Varying a nanobody against a Defence against restriction A domain

The target is the Defence against restriction A C-terminal domain-containing protein from Eubacteriales.

Target sequence: MVKYYSTQRPVSPGTFSREGAGRIVNFDNKQFCEEIGRDAWGYIEHEEPLSAAQMEAYELTMGGMKKFWCVTTSVNDRGRVAANITNVIEAVCQPENSSTSTSRRDIYNDWFPSQEEAEKFVEEARQA

Starting nanobody, numbered sequentially rather than by an antibody scheme: EVQLVESGGGLVQAGGSLRLSCVASGITIDDDIMAWYRQPPGNERDWVATIFGDQILYADSVKGRFTVSRDNAKNTLYLQMNSLEPEDTATYYCWDLDEEIWGQGTLVTVSS

The two are predicted to dock like this:
């Protein structure tokens, strides 16, 4: 179940698609929700992730989303190491690290839960 | 000498468009992993977009408005910026992963 917070108005059972919908919770008053870092009127639980278009149409904010930073590292056929941040996403959980190899280089993608940690990894790679 | 040179920045009104160019010299950028970053005034450099292989990745804040392309014949990486907002005001940098070099940057100012 994924929580979706309504930041503009209370959630109406009659105005939202019921497919995959679970519990609906409306607050007595707009209140601060730490999970999204802002005020909301309530939330709905949904079994499957809503699309970006659905969230925009219903003015919902996904709960439990965190930012993750990807560092891409390239090691060429001469052993030179290069690295930088090449992707930043919001997700519920940290993406899996990956690697691939070509005839000329090895490429690694490593994910971090903060920009500071990602930048430290880049600095360490450049010093190698 | 290996260089990346950004150009195409300037002053534009909100809702406007600009096309940034990153011309490489001293290297061929054909299959390089390359990226655009931006540094808003008084803030840290942020990732904007990455091209590697046939994949192009965009930051959520620019997705749908910005487009990256590469012209290998001209050895140039482009950033097409549409529907510009004041929050897009920044110095934009081109970066090549494989050569680990930056361009000098080109300033984009978006006025309301």
């Amino acid at each position: 179940m994924v929580k979706y917070y309504s930041t503009q108005r209370p959630v109406s059972p009659g105005t939202f698609s019921r497919e995959g919908a679970g519990r609906i919770v409306n607050f007595d008053n707009k209140q601060f929700c730490e999970e999204i870092g802002r005020d909301a009127w309530g939330y709905i639980e949904h079994e499957e992730p809503l699309s970006a278009a659905q969230m925009e149409a219903y003015e919902l904010t996904m709960g439990g989303m965190k930012k993750f930073w990807c560092v891409t590292t390239s090691v060429n056929d001469r052993g030179r190491v290069a690295a930088n941040i090449t992707n930043v996403i919001e997700a519920v959980c940290q993406p899996e690290n990956s690697s691939t190899s070509t005839s000329r280089r090895d490429i690694y993608n490593d994910w971090f839960p903060s920009q500071e940690e990602a930048e430290k990894f880049v600095e360490e790679a450049r010093q190698a | 000498e290996v260089q990346l040179v950004e150009s195409g920045g300037g002053l534009v009104q909100a809702g406007g468009s600009l096309r940034l160019s990153c011309v490489a010299s001293g290297i061929t950028i054909d299959d390089d992993i390359m990226a655009w970053y931006r540094q808003p005034p008084g803030n840290e450099r942020d990732w904007v977009a990455t091209i590697f292989g046939d994949q192009i990745l965009y930051a959520d804040s620019v997705k749908g408005r910005f487009t990256v392309s590469r012209d290998n014949a001209k050895n140039t990486l482009y950033l097409q910026m549409n529907s510009l907002e004041p929050e897009d005001t920044a110095t934009y940098y081109c970066w090549d992963l494989d050569e680990e070099i930056w361009g000098q940057g080109t300033l984009v100012t978006v006025s309301s």

All structures and changes in binding described here are computed predictions, and none has been measured.

The first variant makes the replacement E100I in the nanobody's CDR3 loop, and it ranks far worse than the starting design, our baseline. E100 forms salt bridges with the target's R80 and R126 and rests against its A82. Isoleucine has no charge to offer the arginines, which probably explains why the variant has no reliable predicted binding position.

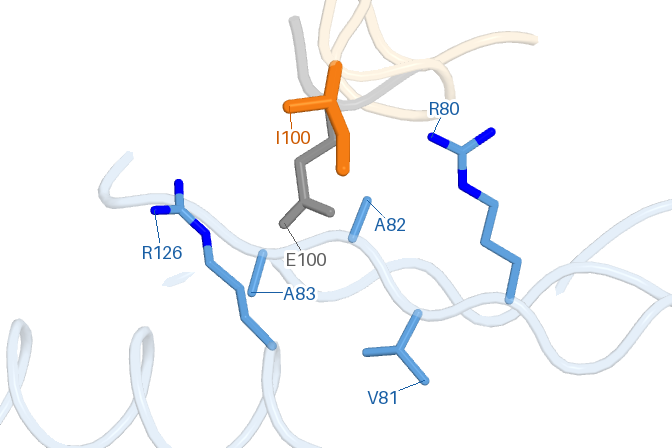
E100I, with the old side chain in gray, the new one in orange and target residues R80, A82 and R126 in blue. These views use one predicted model apiece and draw its polar contacts as dashes; the description keeps to bonds found in a majority of the models.

In CDR1, D32E is predicted to be tolerated, ranking about level with the baseline. D32 only grazes the target's R105, while the longer glutamate reaches a salt bridge with the target's R104. The new pairing brings no clear benefit, perhaps because charged groups give up favorable contact with water when they meet. The baseline keeps D32.

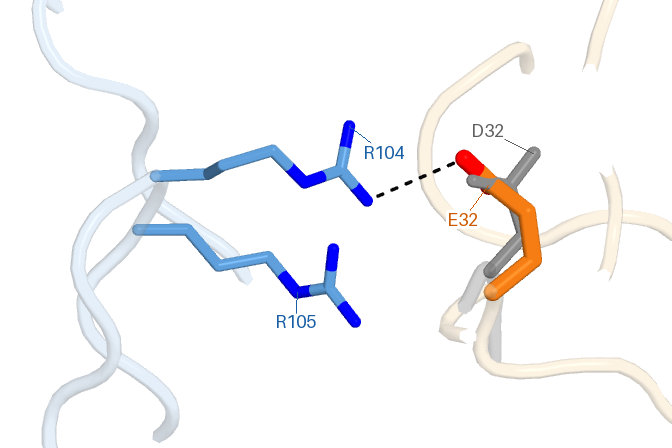
D32E beside target residues R104 and R105.

E100L is predicted to be very damaging. Leucine branches at a different point from isoleucine, but it is just as unable to pair with the target's R80 and R126, and again no dependable complex emerges. Having both replacements fail suggests that a hydrophobic group beside the target's A82 cannot make up for the missing charge.

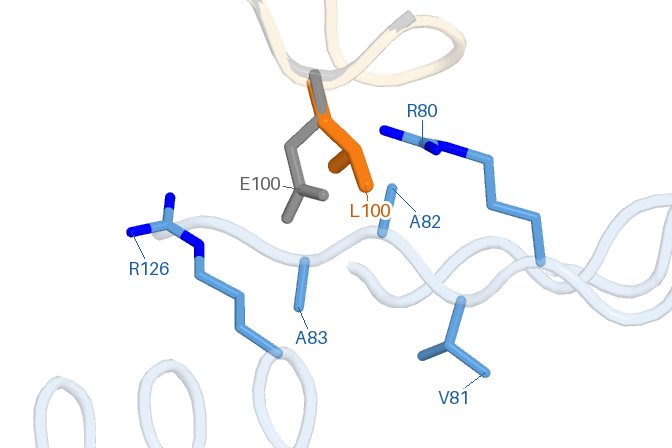
E100L laid onto the baseline's pose, near target residues R80, A82 and R126.

Replacing the CDR3 leucine with glycine, L97G, ranks far worse. L97 lies against the target's T72, S74, A82 and A83, a patch of small side chains on its strands. Glycine removes the side chain that covers this patch and gives the loop more freedom. Either could explain why the nanobody's placement becomes uncertain.

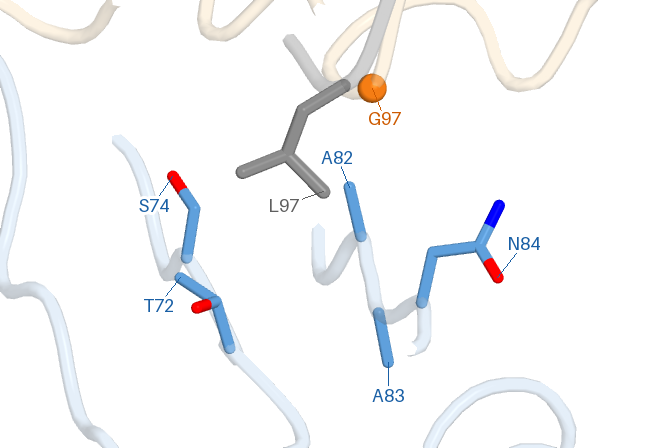
L97G over target residues T72, S74, A82 and A83.

With D32Y, the nanobody ranks far below the baseline and cannot be placed on the target with confidence. The slight contact between D32 and the target's R105 does not explain so large an effect. Since glutamate is tolerated, this position may prefer an acid or have little room for a ring.

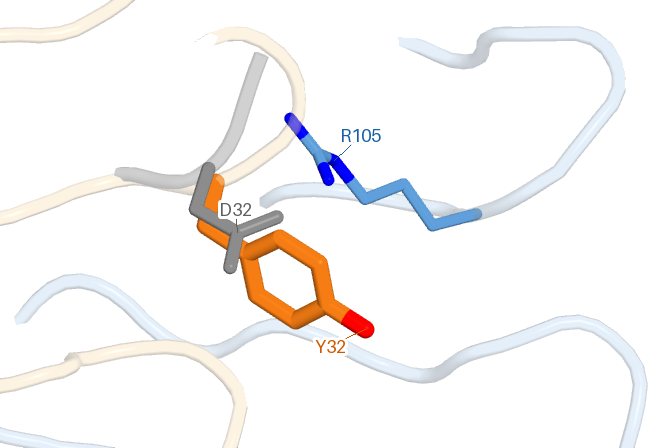
D32Y laid onto the baseline's pose, beside target residue R105.

L97F is predicted to be damaging. Phenylalanine keeps the hydrophobic character that leucine brings to the target's T72, S74, A82 and A83, yet it yields no trustworthy binding position. A broad, rigid ring may simply be the wrong shape for this patch.

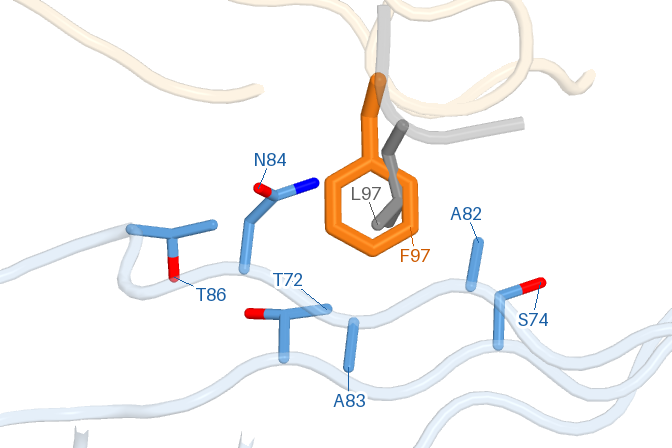
L97F with target residues T72, S74, A82, A83, N84 and T86.

The variant carrying L97I ranks far worse. Isoleucine has the same atoms as leucine but branches next to the backbone, and leucine's packing around the target's S74 and A82 gives way to an unresolved placement. The site appears to depend on exact shape, or the loop may not accommodate the earlier branch.

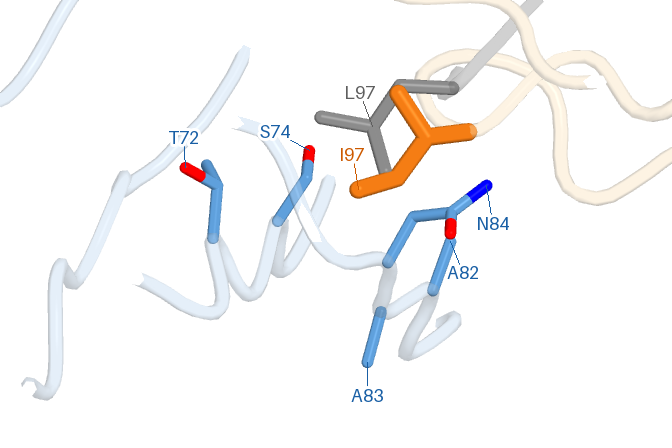
L97I against target residues T72, S74, A82 and A83.

L97N also ranks worse than the baseline. Asparagine branches where leucine does, but ends in a polar amide, which is probably a poor partner for the target's A82 and A83. With no reliable model of the complex, that remains an inference. The baseline is still the starting design.

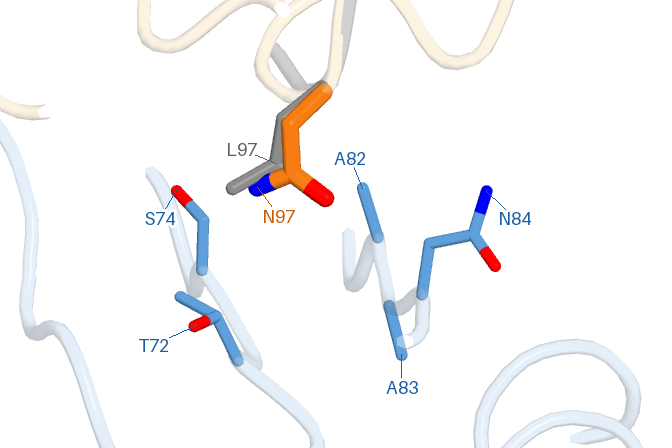
L97N laid onto the baseline's pose, near target residues T72, S74, A82 and A83.

In CDR2, L57W is predicted to be advantageous. Leucine touches only the target's N87, whereas tryptophan lies against both T86 and N87. The nanobody's nearby F52 also gains contact with the target's N109. The wide ring probably covers more of the strand surface and may help seat the rest of the loop. This variant becomes the baseline.

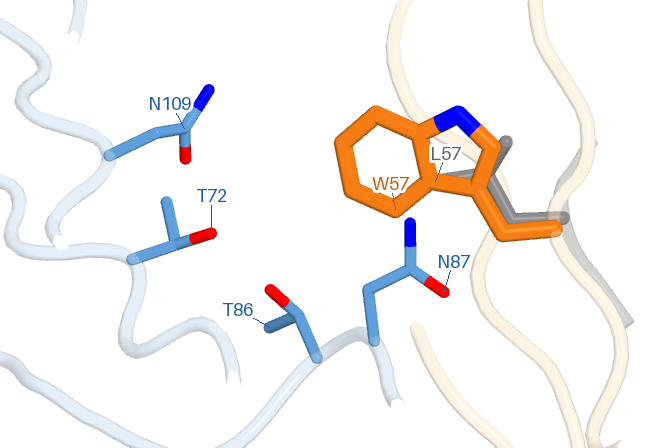
L57W with target residues T86, N87 and N109.

Lengthening a CDR1 acid with D31E ranks worse than this new baseline. Both side chains only brush the target's R105. Elsewhere, the nanobody gains hydrogen bonds from D98 to the target's S74 and from E100 to the backbone of the target's A83, while F52 loses its contact with the target's N109. These mixed shifts give no clear explanation, but they show that added hydrogen bonds need not improve a design.

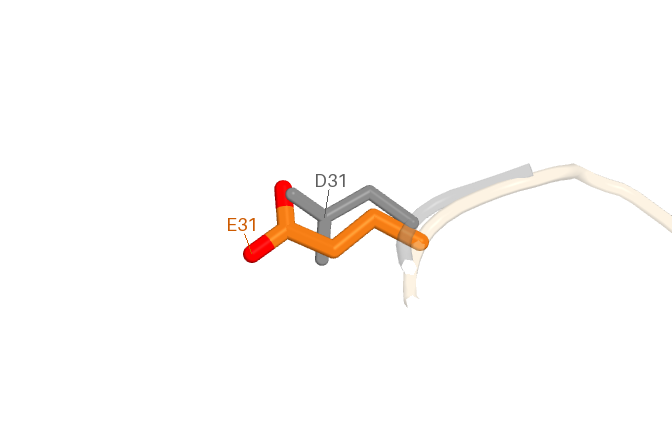
D31E, with no target residue close enough to be drawn.

F52N, in CDR2, is predicted to be damaging. The phenylalanine ring sits against the target's I107 and N109, while asparagine keeps no consistent contact with the target. It is probably too small and too polar to take over the ring's packing against isoleucine.

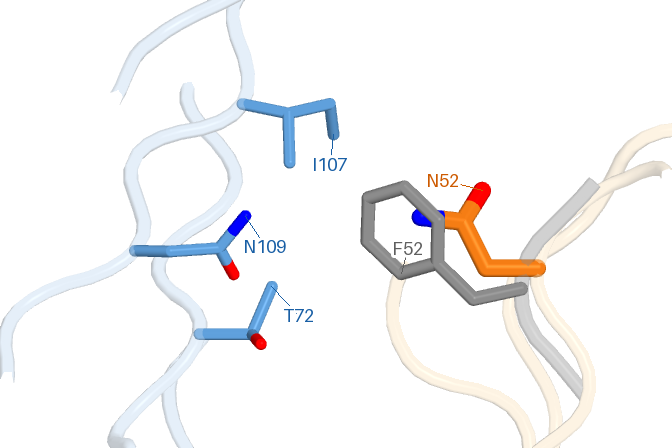
F52N near target residues T72, I107 and N109.

F52Y leaves the ranking essentially unchanged. Tyrosine preserves the packing against the target's I107 and N109 and adds a hydrogen bond to N109. The ring seems to be the useful part, with the hydroxyl perhaps only trading a bond to water for one to the target. F52 stays in the baseline.

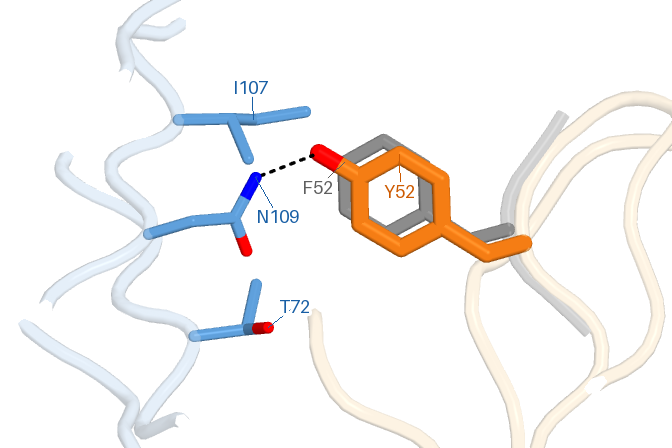
F52Y against target residues I107 and N109.

Back in CDR3, D98Y ranks better. Aspartate contacts the target's R105 and forms a salt bridge with it. Tyrosine gives up that bridge but lies against both R105 and I107 of the target, and a backbone hydrogen bond to R105 appears. Arginine has a flat end and a long hydrocarbon stem, so a ring can plausibly suit it better than an acid does. The baseline now carries L57W and D98Y.

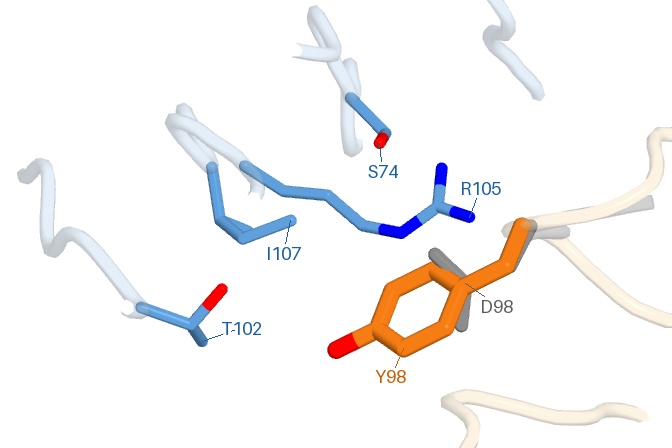
D98Y with target residues S74, T102, R105 and I107.

Returning an acid to that position with Y98E is predicted to be damaging. Glutamate restores a salt bridge with the target's R105 and still lies against it, but loses the backbone hydrogen bond and the contact with the target's I107. Both acids rank below tyrosine, which suggests that covering this surface matters more than matching its charge.

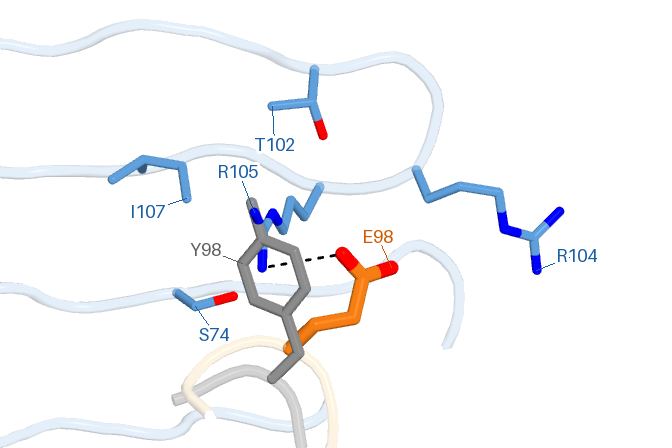
Y98E near target residues R104, R105 and I107.

The F52Q variant falls below the baseline in the ranking. Glutamine is longer than asparagine, yet it too fails to hold the ring's contacts with the target's I107 and N109. The nanobody's W57 also loses touch with the target's T86, a hint that the two CDR2 rings support each other's placement.

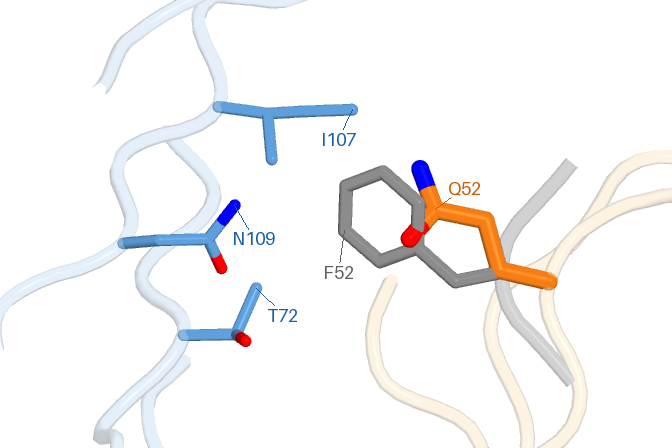
F52Q near target residues T72, I107 and N109.

Shortening the CDR3 glutamate with E100D is predicted to be advantageous. In the current baseline, E100 rests against the target's A82 and pairs with its R126, and aspartate does the same. The nanobody's Y37 loses a hydrogen bond to the target's N84, so the contacts do not explain the gain. One possibility is that a shorter acid gives up less flexibility in making the same salt bridge. E100D joins the baseline.

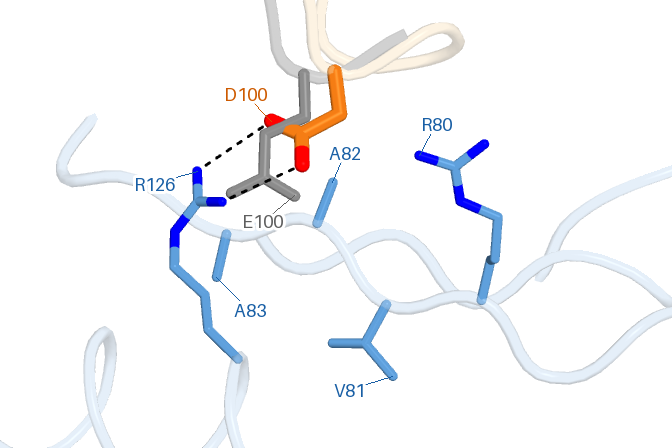
E100D with target residues R80, A82 and R126.

L97H ranks far worse. Leucine here packs against the target's S74 and A82, and histidine keeps both, adds T72 and hydrogen bonds to S74. However, the nanobody's F52 loses the target's N109, and its W95 loses the target's A83. The polar ring may make its local contacts at the expense of the wider fit.

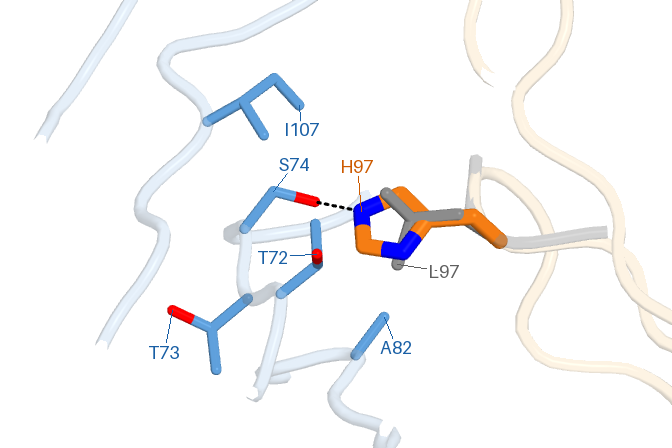
L97H among target residues T72, S74, A82 and I107.

Tried again on the updated baseline, F52Y is predicted to be tolerated, with no real change in rank. Tyrosine again touches and hydrogen bonds to the target's N109, though this time it lacks phenylalanine's contact with the target's I107. The gain and loss may roughly cancel, and F52 is retained.

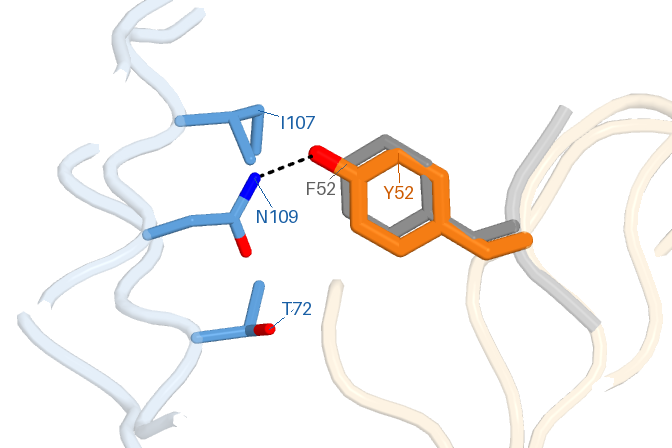
F52Y in the updated baseline, near target residues I107 and N109.

T50L, in CDR2, is predicted to be severely damaging. Threonine rests against the target's T86 and hydrogen bonds to its backbone, while leucine keeps only the packing. The nanobody loses the contacts of F52 with the target's N109 and W95 with its A83, and gains others between I33, Y98 and E99 and the target's I107, R104 and R80 backbone, respectively. The missing hydroxyl and added bulk probably shift the whole interface.

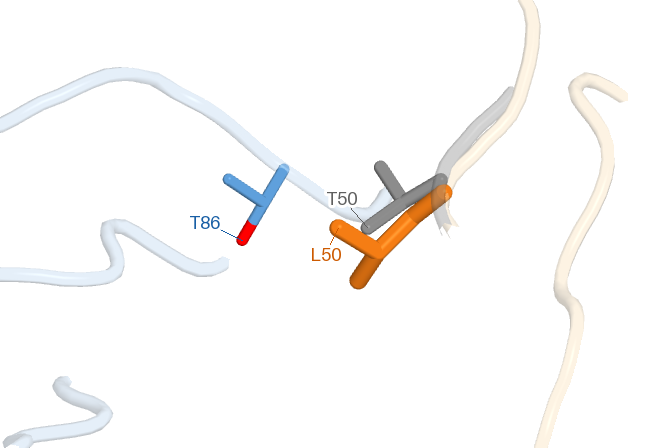
T50L beside target residue T86.

The best design overall carries L57W, D98Y and E100D. It ranks far better than the starting nanobody, and its interface is predicted with confidence.

Final sequence: EVQLVESGGGLVQAGGSLRLSCVASGITIDDDIMAWYRQPPGNERDWVATIFGDQIWYADSVKGRFTVSRDNAKNTLYLQMNSLEPEDTATYYCWDLYEDIWGQGTLVTVSS

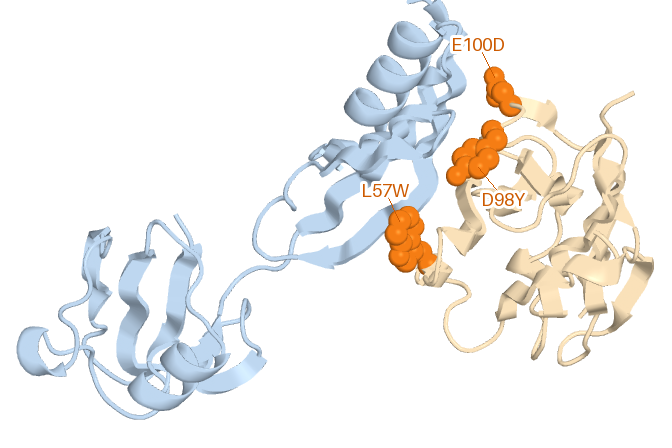
The final complex, with the target in pale blue, the nanobody in pale orange and the side chains that differ from the start as orange spheres.

Against this target, the predictions favor a binder that covers the strand surface with well-fitting side chains and anchors itself to the exposed backbone. The nanobody's Y37 hydrogen bonds to the backbone of the target's I85, and W47 and T50 to that of T86. W47 also covers the target's T86 to V88, while W95 lies against its A83 and N84, and W102 against N84. Of these nanobody positions only 50 is varied, and the small, polar threonine is strongly preferred to leucine.

Aromatic side chains are favored at three other nanobody positions: phenylalanine or tyrosine at 52, by the target's I107 and N109; tryptophan at 57, by its N87; and tyrosine at 98, against its R105. Position 97, over the target's S74 and A82, prefers leucine to every alternative tried. Position 100 calls for an acid facing the target's R126, with aspartate ahead of glutamate.

The predictions argue against hydrophobic replacements at nanobody position 100, amides at 52, acids at 98, tyrosine at 32 and glutamate at 31. The nanobody's E44 and D60 remain near like charges on the target, E119 and E90, but no variant tests whether that matters. Throughout, an added salt bridge or hydrogen bond is no guarantee of stronger predicted binding, especially when packing is lost elsewhere.